# Side-chain replacements in a nanobody against a HicB family antitoxin

The target was a bacterial HicB family antitoxin from a type II toxin-antitoxin system.

Target sequence: MNAALYPARIWREGGVYYVQFLDLENGFTFGNTLLEAQDMAADVLSALLASCIEHGAPIPEPSSRKGKDIYLIAPDAKVQAALLLRTARASRSQGEVAEAMGTTWQAYQKIEQPDANTTLSKLQKAAKVLGKRLVIELR

Starting nanobody: QVQLQESGGGLVQPGGSLRLSCAASGSILHFHQDGWYRQAPGKQREPVAISPIDGRITYAEPVKGRFTISRDNAQNKVYLQMNSLKPEDTAVYYCWLPTDGLTHKSWGQGTQVTVSS

Predicted starting complex, target first:
């Protein structure tokens, strides 16, 4: 998983913009405008991904479906960071990564929490230890 | 697992009021995008009100100014205050909590609201 951007169908019906994520059955919401629907989509996506992280649940990979009513939605940046770190760590333990970073396992565990407000410096260091390069994108 | 139970529906005259209650039980890690949805006979389920954690409450246009969503976190309850009810508000009302990515629960039975003379 390289970016944690999830496709959602957003369509207008009866004056309401409905949202349904293609990969998350419980990922549906609405807005009264397209912009509001996109904001609500990001909010519900963030909530569902955070729940998966906290429960240790399998996280579905985003599908690559495209269309004019398909929007790519990013979760909140803190949730995205936690998800990408967990994915990059794969089968390694948090303790192994913490040791490679020169920190405690509790400090590293905190970085993988979906509500963590981790500094860019820490994210870069964690990415390097995981054999990755941190790339920041504004869309 | 989170379990939801809707209550407070009934028969009411146009212009009347009802207060719906949704009791949540079980382990709740995040209370996010609590909401109410409704389904009239032969219609698709539609949104009514959603309360995100970090945003303003979003109401569907037909209910703005008439309905108010609220929450009591101490009792794990969500409420929908419905005022100035109209016949087109007649539906089964369901509460919703997107709190468990592992469980794809079907909607519950809901609570019936009937607005009729």
């Amino acid at each position: 998983m390289n970016a944690a951007l999830y496709p959602a169908r957003i369509w207008r019906e009866g004056g309401v913009y409905y949202v349904q994520f293609l990969d998350l059955e419980n990922g549906f919401t609405f807005g009264n405008t397209l912009l509001e629907a996109q904001d609500m989509a990001a909010d519900v996506l963030s909530a569902l991904l955070a729940s998966c992280i906290e429960h240790g649940a399998p996280i579905p990979e985003p599908s690559s479906r495209k269309g004019k009513d398909i929007y790519l939605i990013a979760p909140d940046a803190k949730v995205q960071a936690a998800l990408l770190l967990r994915t990059a760590r794969a089968s390694r333990s948090q303790g192994e990564v913490a040791e490679a970073m020169g920190t405690t396992w509790q400090a590293y565990q905190k970085i993988e929490q979906p509500d963590a407000n981790t500094t860019l410096s820490k994210l870069q260091k964690a990415a390097k230890v995981l054999g990755k390069r941190l790339v920041i994108e504004l869309r | 697992q989170v379990q939801l139970q809707e209550s407070g529906g009934g028969l009411v005259q146009p212009g009347g009021s009802l207060r719906l209650s949704c009791a949540a039980s079980g382990s709740i890690l995040h209370f996010h995008q609590d909401g109410w949805y409704r389904q009239a006979p032969g219609k698709q389920r539609e949104p009514v009100a959603i309360s995100p954690i970090d945003g303003r409450i979003t109401y569907a246009e037909p209910v703005k100014g008439r309905f108010t969503i609220s929450r009591d976190n101490a009792q794990n309850k969500v409420y929908l205050q419905m005022n100035s009810l109209k016949p087109e508000d007649t539906a089964v009302y369901y509460c919703w909590l997107p709190t468990d990515g592992l469980t794809h629960k079907s909607w519950g039975q809901g609570t019936q609201v009937t607005v009729s003379s």

All structures and binding changes came from computation, and none was measured.

1. After L29V, the binder likely bound as before. In CDR1, the smaller valine rested against target His55, as leucine had. Neighbouring binder His30 lost its hydrogen bond to target Glu54 at no evident cost. The starting design was kept.

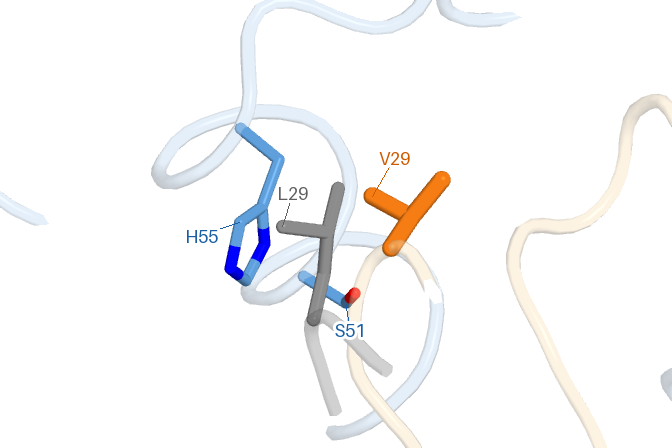
L29V near target Ser51 and His55, with the old side chain gray, the new one orange and target residues blue. The close-ups each come from a single predicted structure, whose polar contacts are dashed; the text counts only contacts that most of the models share.

2. L29H+G101S+L102I, compared with the starting design, was predicted to preserve affinity. Binder His29 added a hydrogen bond to target His55. In CDR3, two residues that had only grazed the target became engaged: the Ser101 backbone bonded to target Asn26, and Ile102 settled against target Leu24, Leu48, Cys52 and Pro60. The extra contacts brought no net gain, and the variant was set aside.

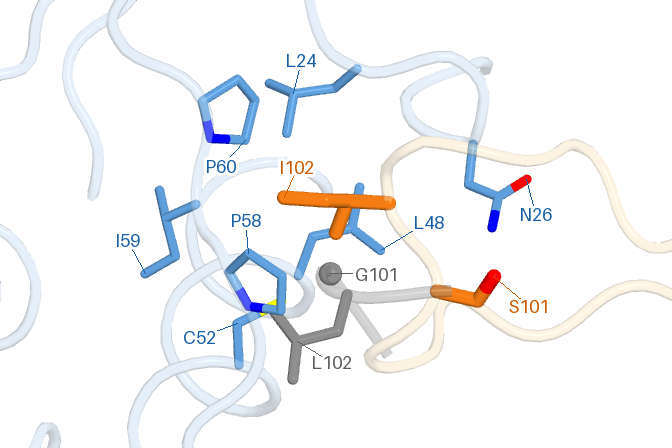
G101S+L102I with target residues including Leu24, Asn26, Leu48, Cys52 and Pro60.

3. I50T+L102Y appeared inconsequential for predicted binding. In CDR2, Thr50 touched target Phe30 and Met40, as the similarly branched isoleucine had. Binder Tyr102 lay against target Ala57 and Pro58, where leucine had only brushed the proline. Neither replacement was kept.

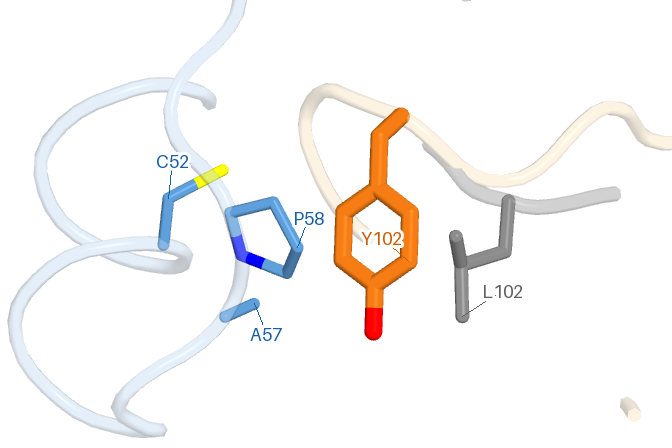
L102Y beside target Cys52, Ala57 and Pro58.

4. Relative to the starting design, L29D+Y59T+T103I made the modelled interaction neither stronger nor weaker. The binder's CDR1 gave up its contact with target His55 and its hydrogen bond to Glu54, while position 103 lost a backbone hydrogen bond to target Asn26. These contacts therefore seemed dispensable. Binder Thr59 retained the backbone bond to target Asn32. The variant was not adopted.

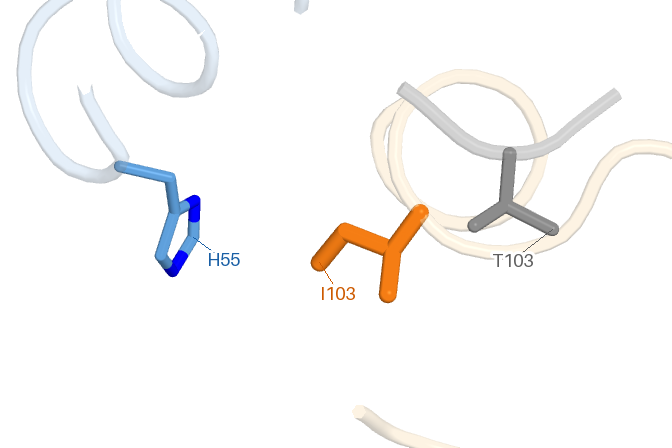
T103I with target His55.

5. The L29F+H32I+Q33A variant was predicted to bind less tightly than the starting design. Binder Leu29 had touched target His55, and binder His32 and Gln33 had both hydrogen-bonded to target Asp43. Gln33 had also bonded to target Thr29 and the Met40 backbone. The variant could not be placed reliably and was dropped. Removing the aspartate's polar partners was a plausible cause, although the three CDR1 replacements were tested together.

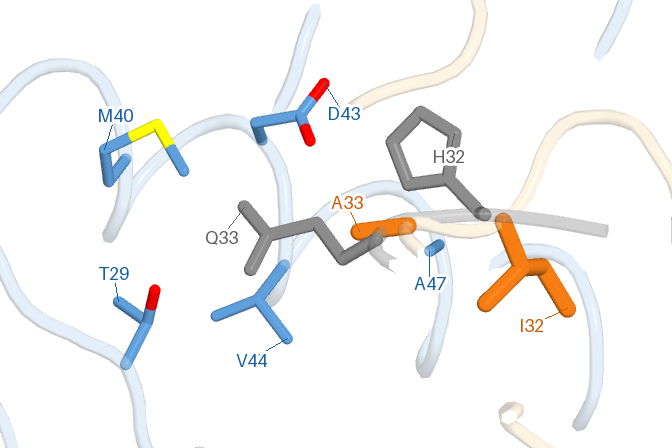
H32I+Q33A laid onto the earlier pose, near target Thr29, Met40, Asp43, Val44 and Ala47.

6. The Y59F variant was computed to be as good a binder as the starting design. This CDR2 residue bonded to target Asn32 through its backbone, which probably explained why phenylalanine, like threonine earlier, could stand in for tyrosine. Tyr59 stayed.

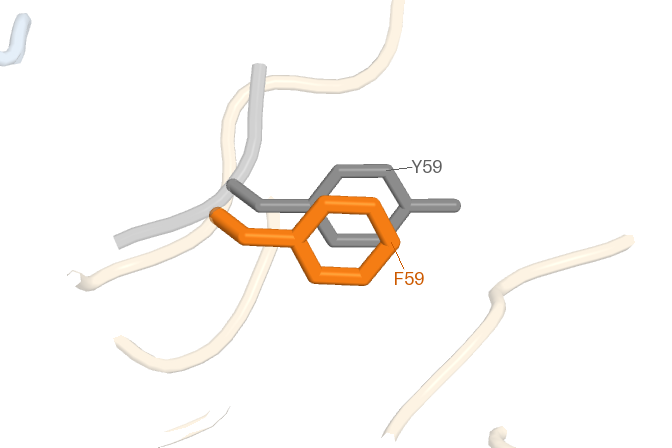
Y59F, with no target residue close enough to be drawn.

7. After T58V, the binder was predicted to bind far tighter. In CDR2, Thr58 had touched target Phe30 and hydrogen-bonded to Glu36. Valine has nearly the same shape, with a methyl in place of the hydroxyl, and it nestled against target Phe30, Glu36 and Met40. Burying a hydroxyl costs its interactions with water, so nonpolar packing was probably worth more here than the hydrogen bond. This variant became the best design so far.

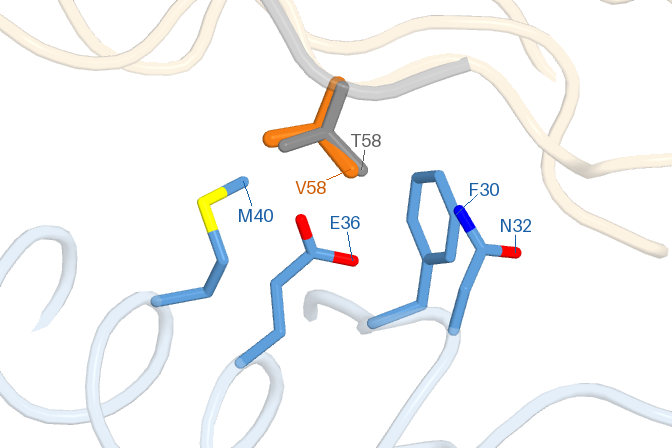
T58V among target Phe30, Asn32, Glu36 and Met40.

8. P98K+G101S, compared with the best design so far, was predicted to reduce affinity sharply. In that design, CDR3 residues Pro98 and Gly101 both made backbone hydrogen bonds to target Asn26, and the proline also leaned on target Asn26 and Val44. The variant gave no trustworthy structure of the complex and was discarded. Since G101S had been tolerated in variant 2, suspicion fell on exchanging a rigid proline for a long, charged lysine.

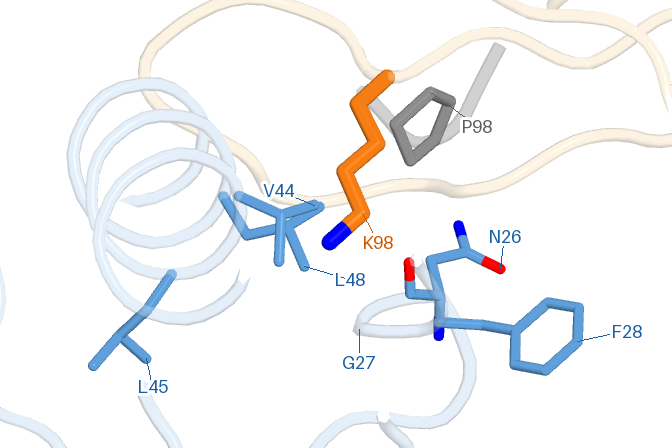
P98K laid onto the earlier pose, with target residues including Asn26, Phe28, Val44 and Leu48.

9. Q33A+H104R appeared highly detrimental to predicted binding. Binder Gln33 had bonded to target Thr29, Asp43 and the Met40 backbone, whereas His104 in CDR3 had only skimmed target Glu25 and Asn26. The variant's position on the target was uncertain, and it was rejected. Both variants containing Q33A had now fared poorly, pointing to the loss of glutamine's amide, though that replacement was never tested alone.

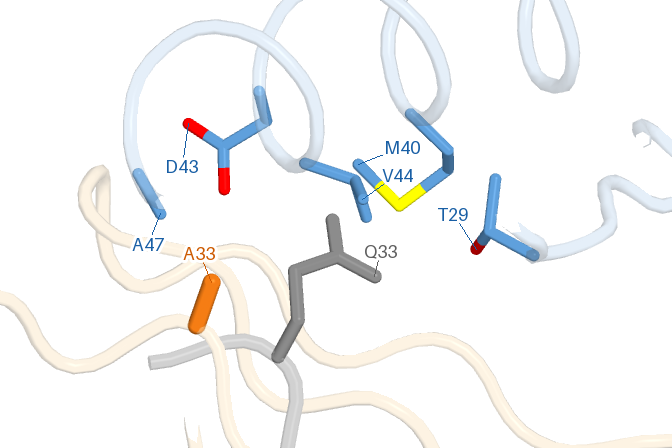
Q33A with target Thr29, Met40, Asp43, Val44 and Ala47.

10. Relative to the best design so far, V58G+D100Y made the modelled interaction weaker. Lacking a side chain, binder Gly58 scarcely reached target Phe30 and lost the packing against Glu36 and Met40. In CDR3, Tyr100 lost aspartate's backbone bond to target Ser51. The result fitted a need to fill the space at position 58, but either replacement could have contributed, and neither was kept.

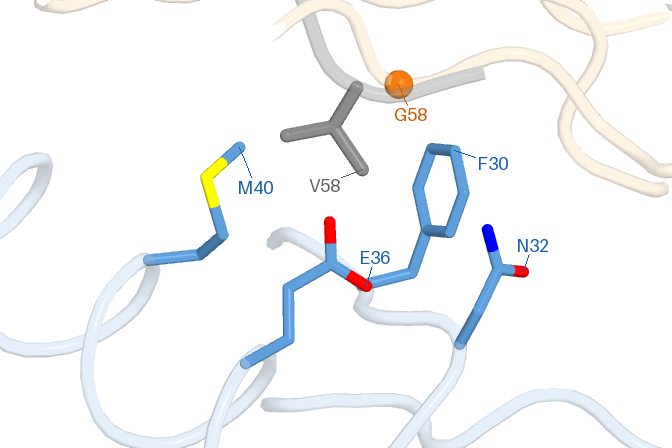
V58G among target Phe30, Asn32, Glu36 and Met40.

11. The P52T variant was expected to bind about as tightly as the best design so far. Threonine sat against target Met40 and Asp43 just as proline had, suggesting that a compact side chain sufficed at this CDR2 position. Pro52 was retained.

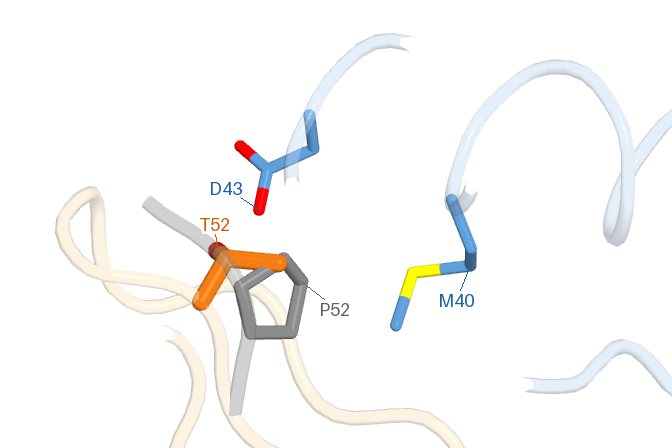
P52T beside target Met40 and Asp43.

12. The I50Y+L102I+T103N variant was predicted to be a better binder than the best design so far. Binder Tyr50 kept isoleucine's contacts with target Phe30 and Met40, left Thr29, and reached Val44 and Asp43, hydrogen-bonding to the latter. A ring tipped with a hydroxyl seemed well suited to a nonpolar patch bordered by an acid. In CDR3, Ile102 touched target Pro58 instead of Leu24, Cys52 and Pro60, while Asn103 hardly met the target. Elsewhere, binder Tyr37, Gln44 and Trp96 gained hydrogen bonds, and Gln33 lost those to target Thr29 and Met40. Credit could not be assigned to one replacement, and all three were carried forward.

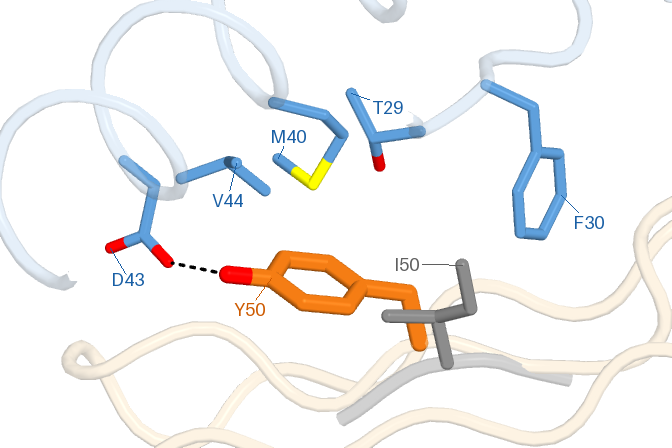
I50Y with target Thr29, Phe30, Met40, Asp43 and Val44.

13. After P98S+T99S, the binder was predicted to bind much more loosely. Binder Pro98 had rested on target Ala47, and the Thr99 backbone had bonded to target Asn26. Now Ser98 bonded to that asparagine, Ser99 lost steady contact, and the binder shifted. CDR1 gained hydrogen bonds, but binder Tyr37, Gln44 and Tyr50 lost theirs. As in variant 8, removing proline may have unsettled the shape of CDR3. The variant was dropped.

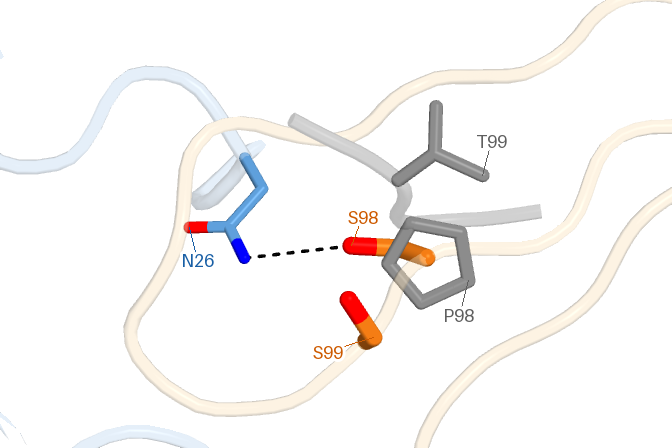
P98S+T99S with target Asn26, the old binder laid onto the new pose.

14. P52K+G101I, compared with the best design so far, was predicted to reduce affinity greatly. Binder Lys52 kept proline's contact with target Met40 but not Asp43. Binder Ile101 reached target Leu48 and Cys52, where glycine had only grazed Asn26. Meanwhile, the salt bridge from binder Arg56 to target Asp39 disappeared, as did the bond from binder Gln44 to target Glu13. Added bulk at either position may have disturbed the fit, and neither replacement was kept.

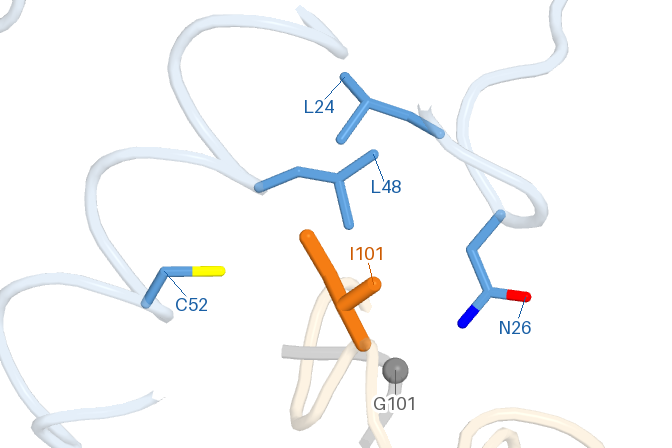
G101I near target Leu24, Asn26, Leu48 and Cys52.

15. L29F appeared to make no difference to predicted binding. Binder Phe29 lost leucine's contact with target His55, adding to the evidence that this CDR1 contact mattered little. Leu29 remained.

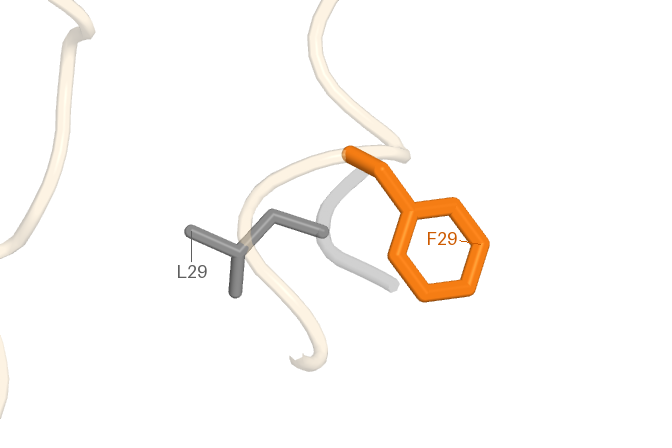
L29F, with no target residue near enough to be shown.

16. Relative to the best design so far, N103H+H104G made the computed interaction stronger. The direct contacts did not explain why: binder position 103 went from brushing target Ala57 to brushing His55, and position 104 had no steady contact before or after. Elsewhere, framework Arg45 gained a hydrogen bond to target Gln20, binder Asp100 settled against target Ser51, and binder Ile102 moved from target Pro58 to Ala57, although binder Tyr37 lost its hydrogen bond. Glycine's flexibility may have let CDR3 sit differently. Both replacements were carried forward.

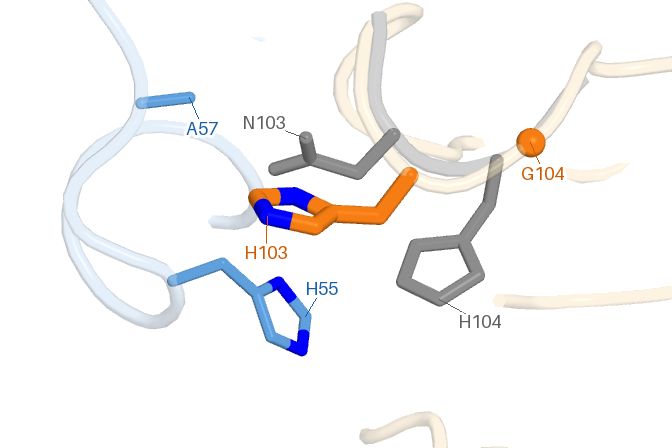
N103H+H104G with target His55 and Ala57.

17. The D54S+D100F+K105L variant was predicted to bind far less tightly than the best design so far. Binder positions 54 and 105 had no steady target contact in either design. Binder Asp100, however, had lain against target Ser51, Cys52 and Ala57, with a backbone bond to Ser51, and phenylalanine kept none of this. Framework Gln44 and Arg45 also lost their hydrogen bonds. D100F was the likeliest cause, though it was not isolated, and the variant was rejected.

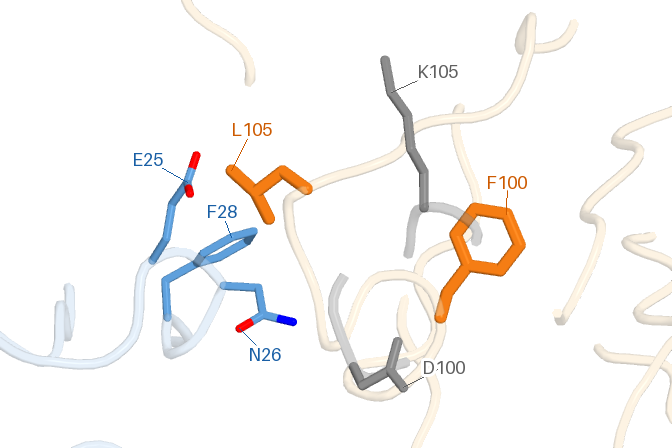
D100F+K105L with target Glu25, Asn26 and Phe28.

The best design overall was variant 16, which differed from the start by I50Y+T58V+L102I+T103H+H104G. It was predicted to bind far better than the starting nanobody, and its interface was modelled with confidence.

Final sequence: QVQLQESGGGLVQPGGSLRLSCAASGSILHFHQDGWYRQAPGKQREPVAYSPIDGRIVYAEPVKGRFTISRDNAQNKVYLQMNSLKPEDTAVYYCWLPTDGIHGKSWGQGTQVTVSS

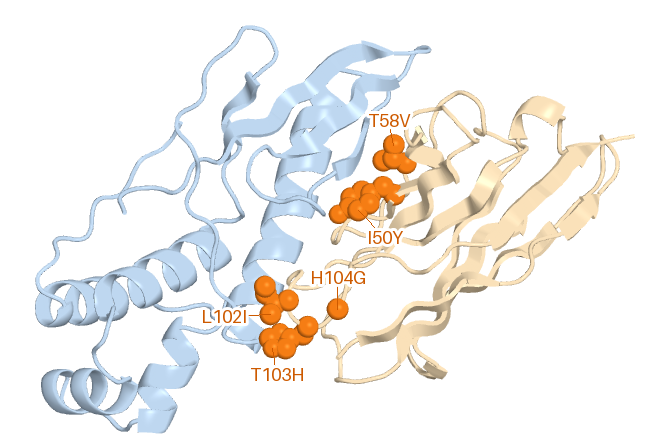
The final complex, with the target pale blue, the binder pale orange and side chains that differ from the start as orange spheres.

Taken together, the predictions favored a binder whose CDR2 covered target Phe30 and Met40 with nonpolar surface while offering polar partners to the nearby acids. The clearest preference was for a small, branched, nonpolar valine at binder position 58. Tyrosine at 50, though introduced with other replacements, joined binder Gln33 in bonding to target Asp43. A compact proline or threonine suited position 52, and binder Arg56 paired with target Asp39. Binder Tyr37, Trp96 and Trp107 covered target Phe28, while framework Gln44 and Arg45 bonded to target Glu13 and Gln20. Those five residues, like Arg56, were never varied.

In CDR3, the predictions favored keeping Pro98, Thr99 and Asp100, whose backbones bonded to target Asn26 and Ser51, together with the His103 and Gly104 pair. Binder positions 29 and 59 tolerated varied side chains. The replacements to avoid, all inferred from combined variants, were alanine at 33, glycine at 58, loss of proline at 98, an aromatic ring at 100, and lysine at 52 together with isoleucine at 101.